Scientist: The target is a cell wall hydrolase SleB domain-containing protein, with this sequence: MSFLVCWLALTLNIYTEAGGEGTKGMELIADTVVTRVHNKKYPNDICKVVLQPNQFNWTKRLKSKDFNGLLRYQEKVFAERKFGDKERHAYFQAAQIAYKVMKPGYTPKYRYIHFYSGSDKPYWAKGKRAYKYGNHYFLRE

The starting design is a 63-residue minibinder: QMTKAEVRAEMMETAEEYAGIRNELLAQLAKSGGFQARANRRSLKVMKDVLNLKQNALAEKLK

Predicted starting complex, target first:
């Protein structure tokens, strides 16, 4: 996939997962993707990590896992009544972070590999130490 | 709380990142039509409008 396609996929991932969490919350999500890229259990490509089946729920709503599907999803985000000034700022911040972490040689600031939201504790997180930030719990393992 | 040096650095980083994103979208527009062209133009407008608001807000911190 081209740079633009992967950048759009990552932008949408950061925005949909953490658009309401502020800069640090969005950086935590972006760095989770980058941390996965460096882990043998995951694809070594940002696009493939983001679009991996059953990893990020918003991707199940894509009509196709390609540029047109990503563009259609972005159009839905732009068309939502709730997409006001704060949401546009969050989207731009997500786009900036996506561009930054896609630069060659980028090293993640945060090295968590999993996260969940506070209301849906998954079985794999039971008994594990988590870093809570906003509405997310981040895990190293 | 950002220092004035940190504010200036963020304004420069924001401008550089926007320029990179804009160049990618413009390159795509040069080779696309129909739906892709309309969608990418809308993305450019969203990015440009927010860039202006963000840079104005950062510039106020230098006063």

Where do they meet?

Colleague: All the structures and binding outcomes here are computed predictions, not measurements. Binder helix 1 lies against the target's Phe3, Leu4, Trp7, Gln96 and Tyr99. Helix 2 runs from the target's Phe67, Leu71 and Glu75 toward its Arg88 and His89. Both helices touch target Phe92. We compare each design with the best so far, the reference, beginning with the starting design.

Scientist: If E16Y, E17D, Y18I and E24K are made in helix 1, is the binder stronger or weaker?

Colleague: Weaker, by prediction. Position 16 loses its salt bridge to target Lys103, and position 18 leaves target Phe92. Binder Asp17 hydrogen-bonds to target Tyr99 instead of Gln96, while Lys24 meets target Leu4 instead of Phe3. The whole binder shifts, and no single change can be blamed.

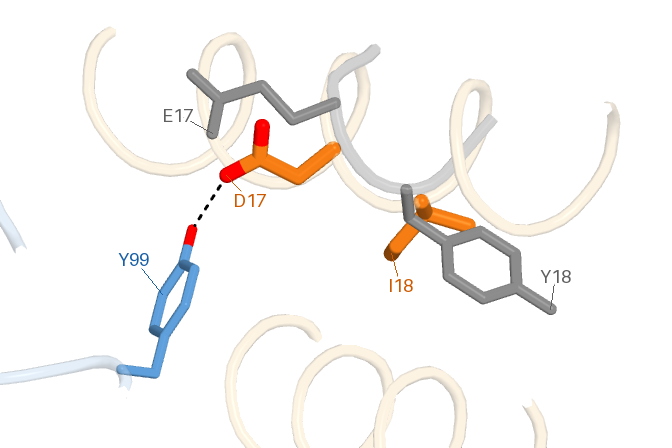
E17D and Y18I near target Tyr99, with the old binder laid onto the new pose, old side chains gray, new ones orange and target residues blue. Only one of the repeated predictions is pictured each time, with dashes for its possible hydrogen bonds; the text follows the consensus of the predictions, so the two can differ.

Scientist: Would a design with E13D, Y18F, I21R and V50A bind less well than the reference?

Colleague: Yes, far less well in the prediction, which finds no reliable placement for it. In the reference, binder Glu13 grazes target Lys100, Tyr18 and Val50 touch target Phe92, and Ile21 nestles among target Trp7, Ala95 and Tyr99. Burying arginine's charge in that last patch could be costly, though the four changes are not separated.

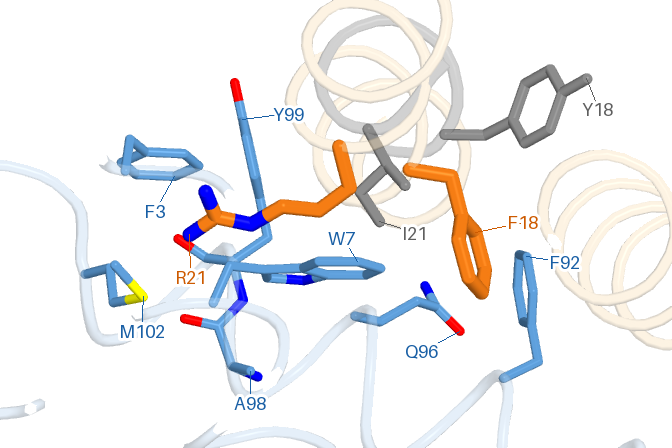
I21R and Y18F laid onto the reference pose, near target Trp7, Phe92 and Tyr99.

Scientist: Does E24M tend to improve or spoil binding?

Colleague: It is predicted to improve it, and becomes the reference. This helix 1 glutamate touches only target Phe3, whereas methionine also reaches Leu4, Trp7 and Tyr99. A flexible, nonpolar chain probably suits that hydrophobic cluster better than a charge, even though binder Leu25 loses target Leu4.

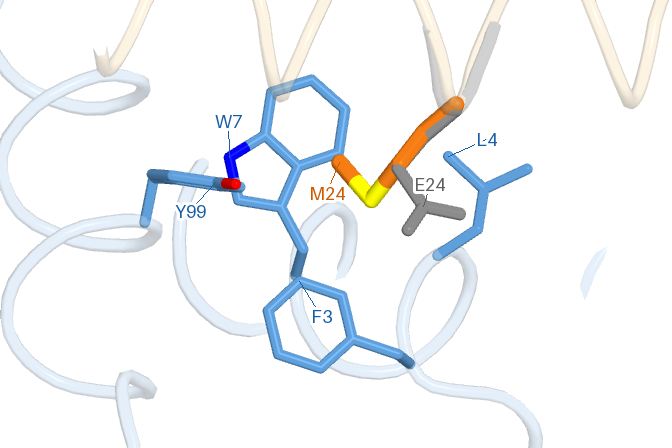
E24M among target Phe3, Leu4, Trp7 and Tyr99.

Scientist: With M24W, would you call the binder stronger or weaker?

Colleague: Much weaker, as modelled, so methionine stays. Its fit against those target residues gives way to a complex too uncertain to interpret. The rigid indole may simply be too bulky for the space.

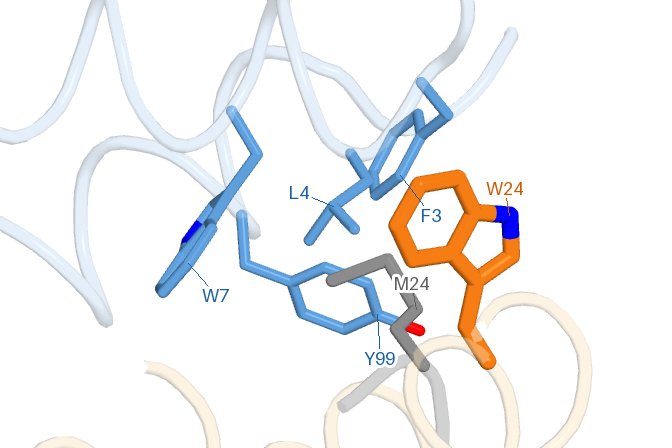
M24W with target Phe3, Leu4, Trp7 and Tyr99.

Scientist: Would Q36L, in helix 2, bind less well than the reference?

Colleague: No, it is expected to bind about as well. Leucine keeps target Leu71, loses Phe67 and replaces the hydrogen bond to Asn68 with simple packing. That bond appears dispensable, but the reference keeps Gln36.

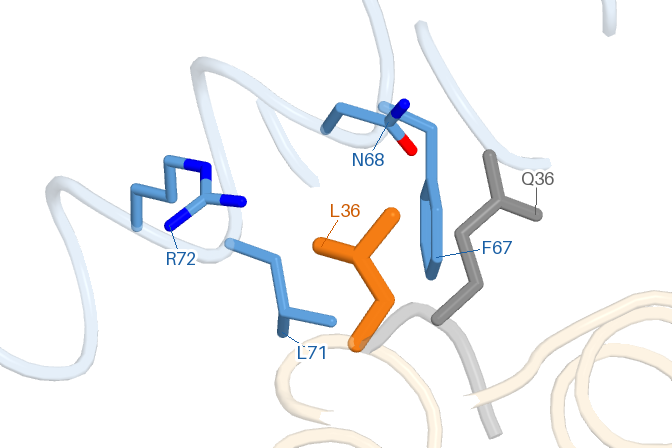
Q36L beside target Phe67, Asn68, Leu71 and Arg72.

Scientist: Does R42I help binding or spoil it?

Colleague: The prediction is that it spoils it. This helix 2 arginine lies against target Phe78 and forms a salt bridge with Glu75. Isoleucine keeps only the ring contact, and binder Ala39 also loses target Glu75. Arginine stays, and probably suits the spot by supplying both packing and a complementary charge.

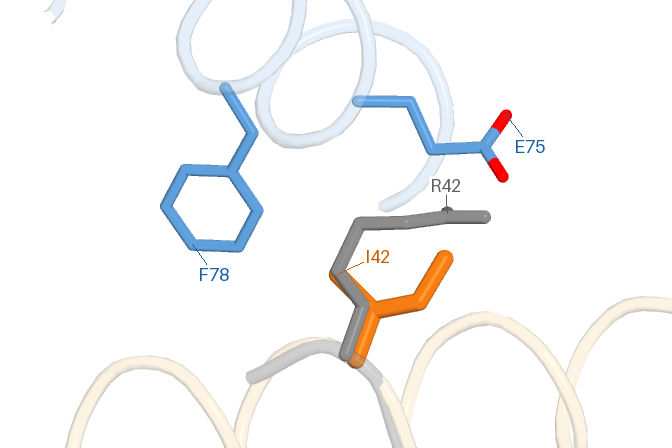
R42I beside target Glu75 and Phe78.

Scientist: If N40L is made, is the result stronger or weaker?

Colleague: Stronger in the prediction, and it becomes the reference. Direct contacts hardly explain it: this helix 2 asparagine skims target Phe67 and Leu71, and leucine only skims Phe67. Elsewhere, binder Leu25 gains target Trp7 and binder Ser43 hydrogen-bonds to target Gln74, while some other contacts lapse. The benefit may be indirect.

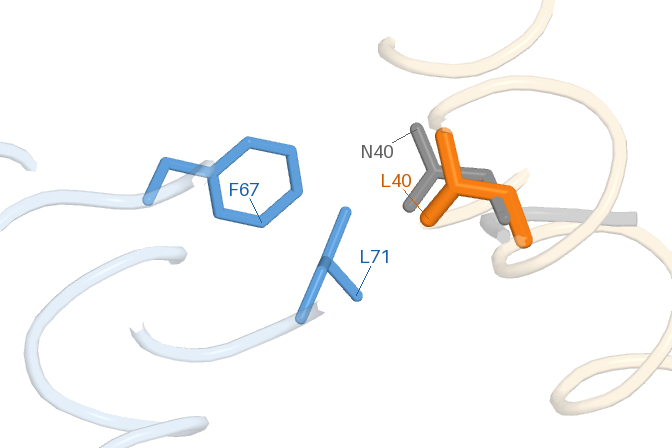
N40L near target Phe67 and Leu71.

Scientist: Would E10L, L25Q, F35A and L51K together bind less well?

Colleague: No, about as well by prediction, and none is kept. Binder Ala35 gives up phenylalanine's contacts with target Leu71, Arg72 and Glu75, suggesting that the ring is not essential. Position 10 contributes little contact either way, while binder Gln25 and Lys51 still reach target Trp7 and Phe92, respectively.

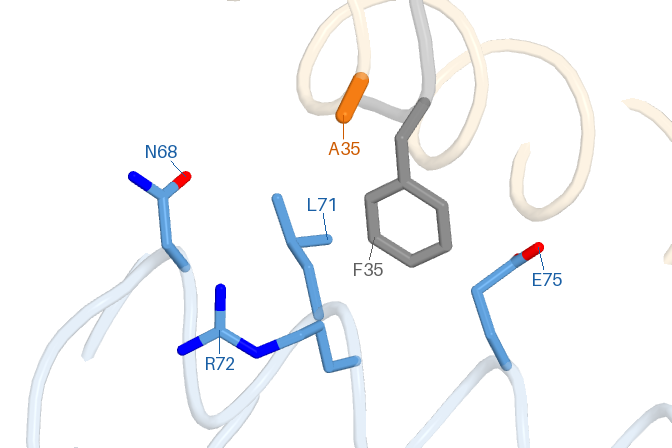
F35A near target Leu71, Arg72 and Glu75.

Scientist: Does L51Y tend to improve or spoil binding?

Colleague: Neither, it seems from the prediction, so the reference stands. Leucine and tyrosine both rest against target Phe92 from helix 2, and the larger ring finds no additional partner.

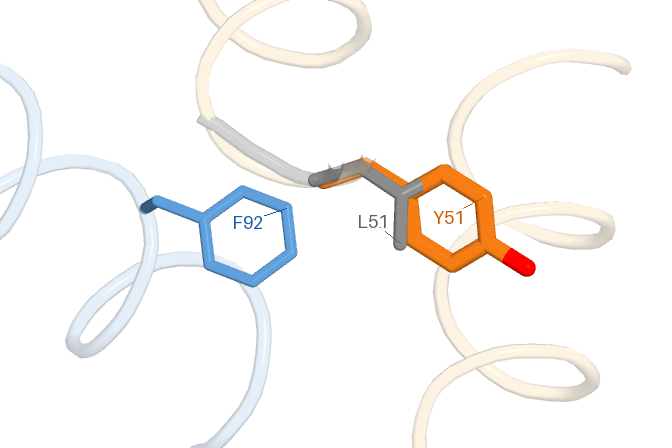
L51Y beside target Phe92.

Scientist: Would L53M make a stronger or weaker binder?

Colleague: Neither; computed binding is comparable, and leucine stays. Methionine turns a glancing contact between helix 2 and target His89 into a steadier one, apparently too small a gain to matter.

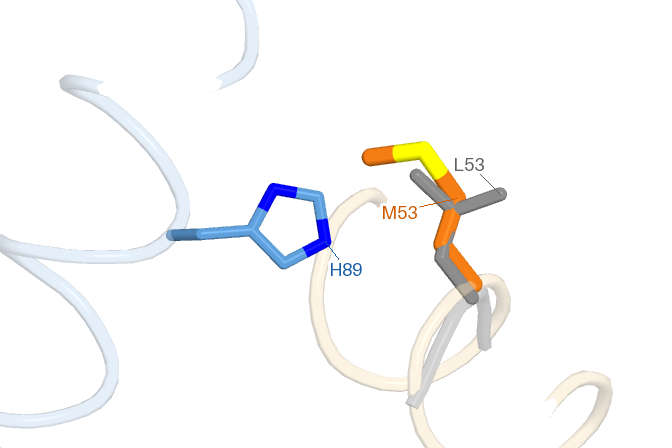
L53M beside target His89.

Scientist: Would M24A, L25I, F35E and A39S bind less well than the reference?

Colleague: No, about as well, as modelled. In helix 1, Ala24 keeps target Phe3 but loses Leu4 and Trp7, and Ile25 has only a light touch on target Trp7. In helix 2, Glu35 trades ring packing for a salt bridge to target Arg72, and Ser39 adds hydrogen bonds to target Gln74 and Glu75. Polar gains may offset lost packing. The reference is unchanged.

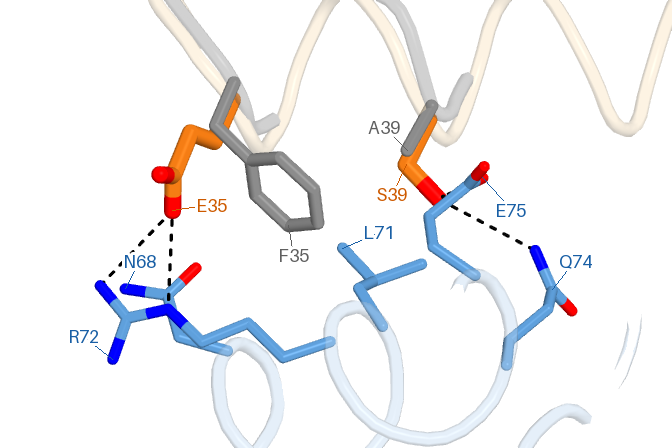
A39S and F35E near target Leu71, Arg72, Gln74 and Glu75.

Scientist: Is Q36E likely to help or hurt binding?

Colleague: It is predicted to do neither and is not kept. Glutamate retains target Leu71, loses Phe67 and hydrogen-bonds to Asn68. With glutamine, leucine and glutamate faring alike, this position looks tolerant.

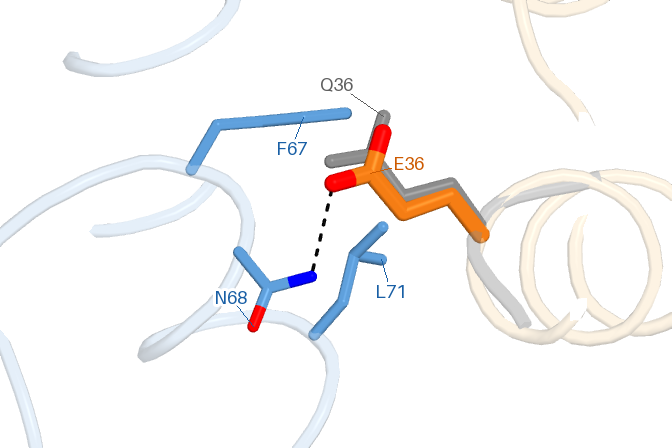
Q36E beside target Phe67, Asn68 and Leu71.

Scientist: If L53S is made, is binding stronger or weaker?

Colleague: Neither, by prediction, so leucine remains. Serine's hydroxyl hydrogen-bonds to target His89, which leucine only brushes. A bond at the interface's edge may gain little over bonding to water.

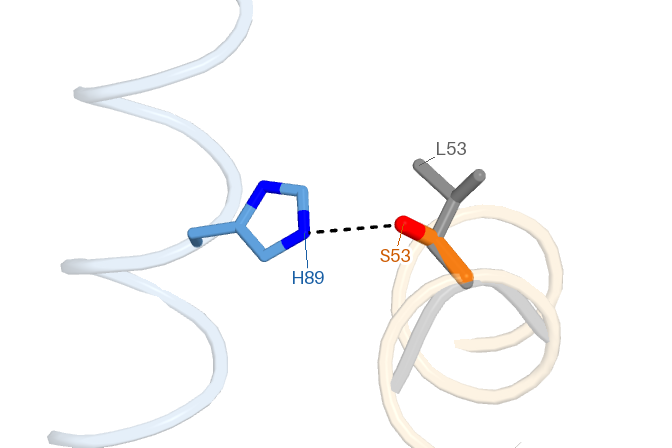
L53S beside target His89.

Scientist: Would V50M bind less well?

Colleague: No, the expected binding is about the same, and the reference holds. Both side chains reach from helix 2 to target Arg88, His89 and Phe92. The extra length seems to fit without finding anything new.

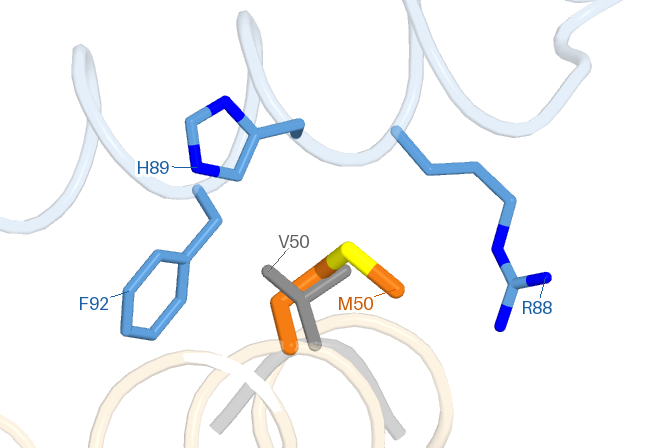
V50M among target Arg88, His89 and Phe92.

Scientist: Does F35E alone improve or spoil binding?

Colleague: Neither, as computed, so phenylalanine stays. Glutamate loses target Leu71 and Glu75 but pairs with the positive charge of Arg72, while binder Leu40 settles against target Phe67 and Leu71. It looks like an even trade.

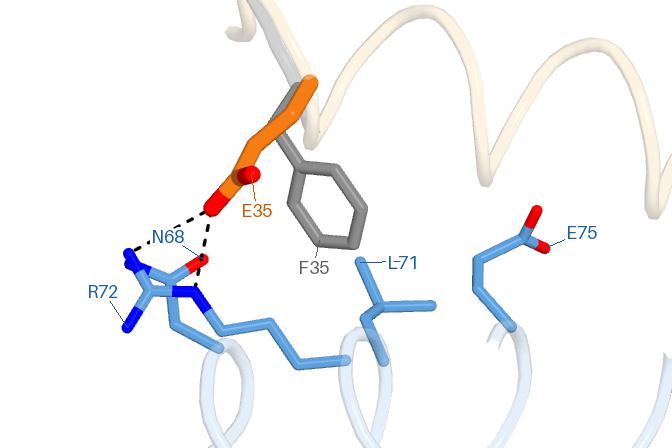
F35E near target Leu71, Arg72 and Glu75.

Scientist: With E17I, V50G, L51Y and K54Q, would you call the binder stronger or weaker?

Colleague: Stronger, by prediction, and all four are kept. Binder Ile17 gives up a hydrogen bond to target Gln96 but still lies against it and Tyr99. Binder Gln54 replaces lysine's bond to target Gln96 with bonds to His89 and Gln93, and touches Phe92. Binder Gly50 sheds most of valine's packing, while Tyr51 keeps target Phe92. L51Y alone is neutral, so the gain presumably needs one or more of the others.

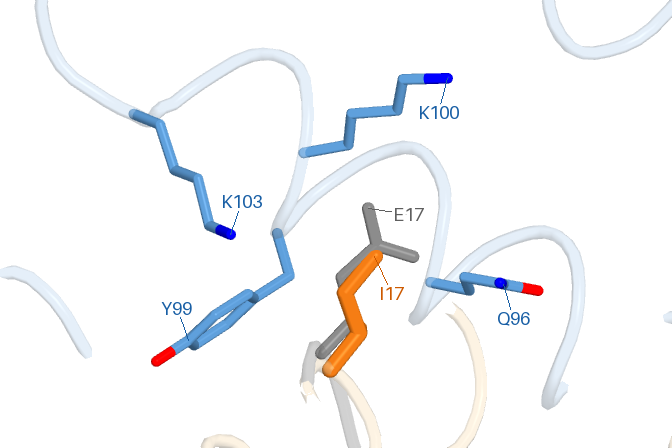
E17I near target Gln96, Tyr99, Lys100 and Lys103.

Scientist: Which design is best overall?

Colleague: That one, predicted to bind far better than the start, with a confidently modelled interface. It carries E17I, E24M, N40L, V50G, L51Y and K54Q: QMTKAEVRAEMMETAEIYAGIRNMLLAQLAKSGGFQARALRRSLKVMKDGYNLQQNALAEKLK

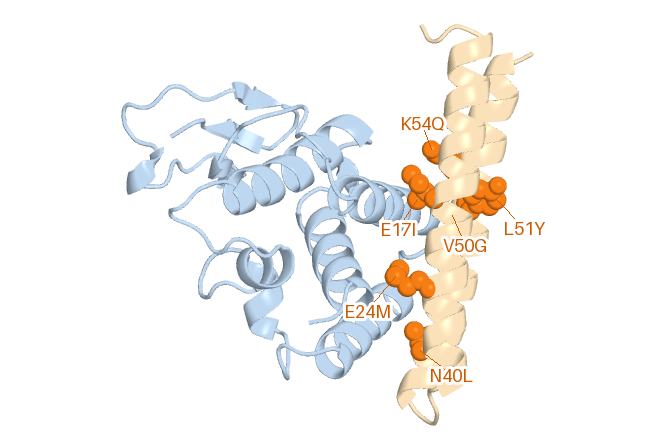
The whole final complex, with the target pale blue, the binder pale orange and side chains that differ from the start as orange spheres.

Scientist: What does this target want from a binder?

Colleague: The predictions favor nonpolar side chains of moderate size against the target's Trp7 and Tyr99 patch, supplied by binder Ile21 and Met24. They also favor leucine at binder position 40 and arginine at 42, opposite target Glu75. The best design surrounds target Phe92 with binder Tyr18, Met47 and Tyr51. Its nonpolar Ile17 and hydrogen-bonding Gln54 are supported only as a group with Gly50 and Tyr51. Binder positions 35, 36 and 53 accept varied chemistry.

The predictions argue against tryptophan at 24 and isoleucine at 42. Arginine at 21 and loss of the aromatic ring at 18 are also suspect, though each appears only alongside other changes.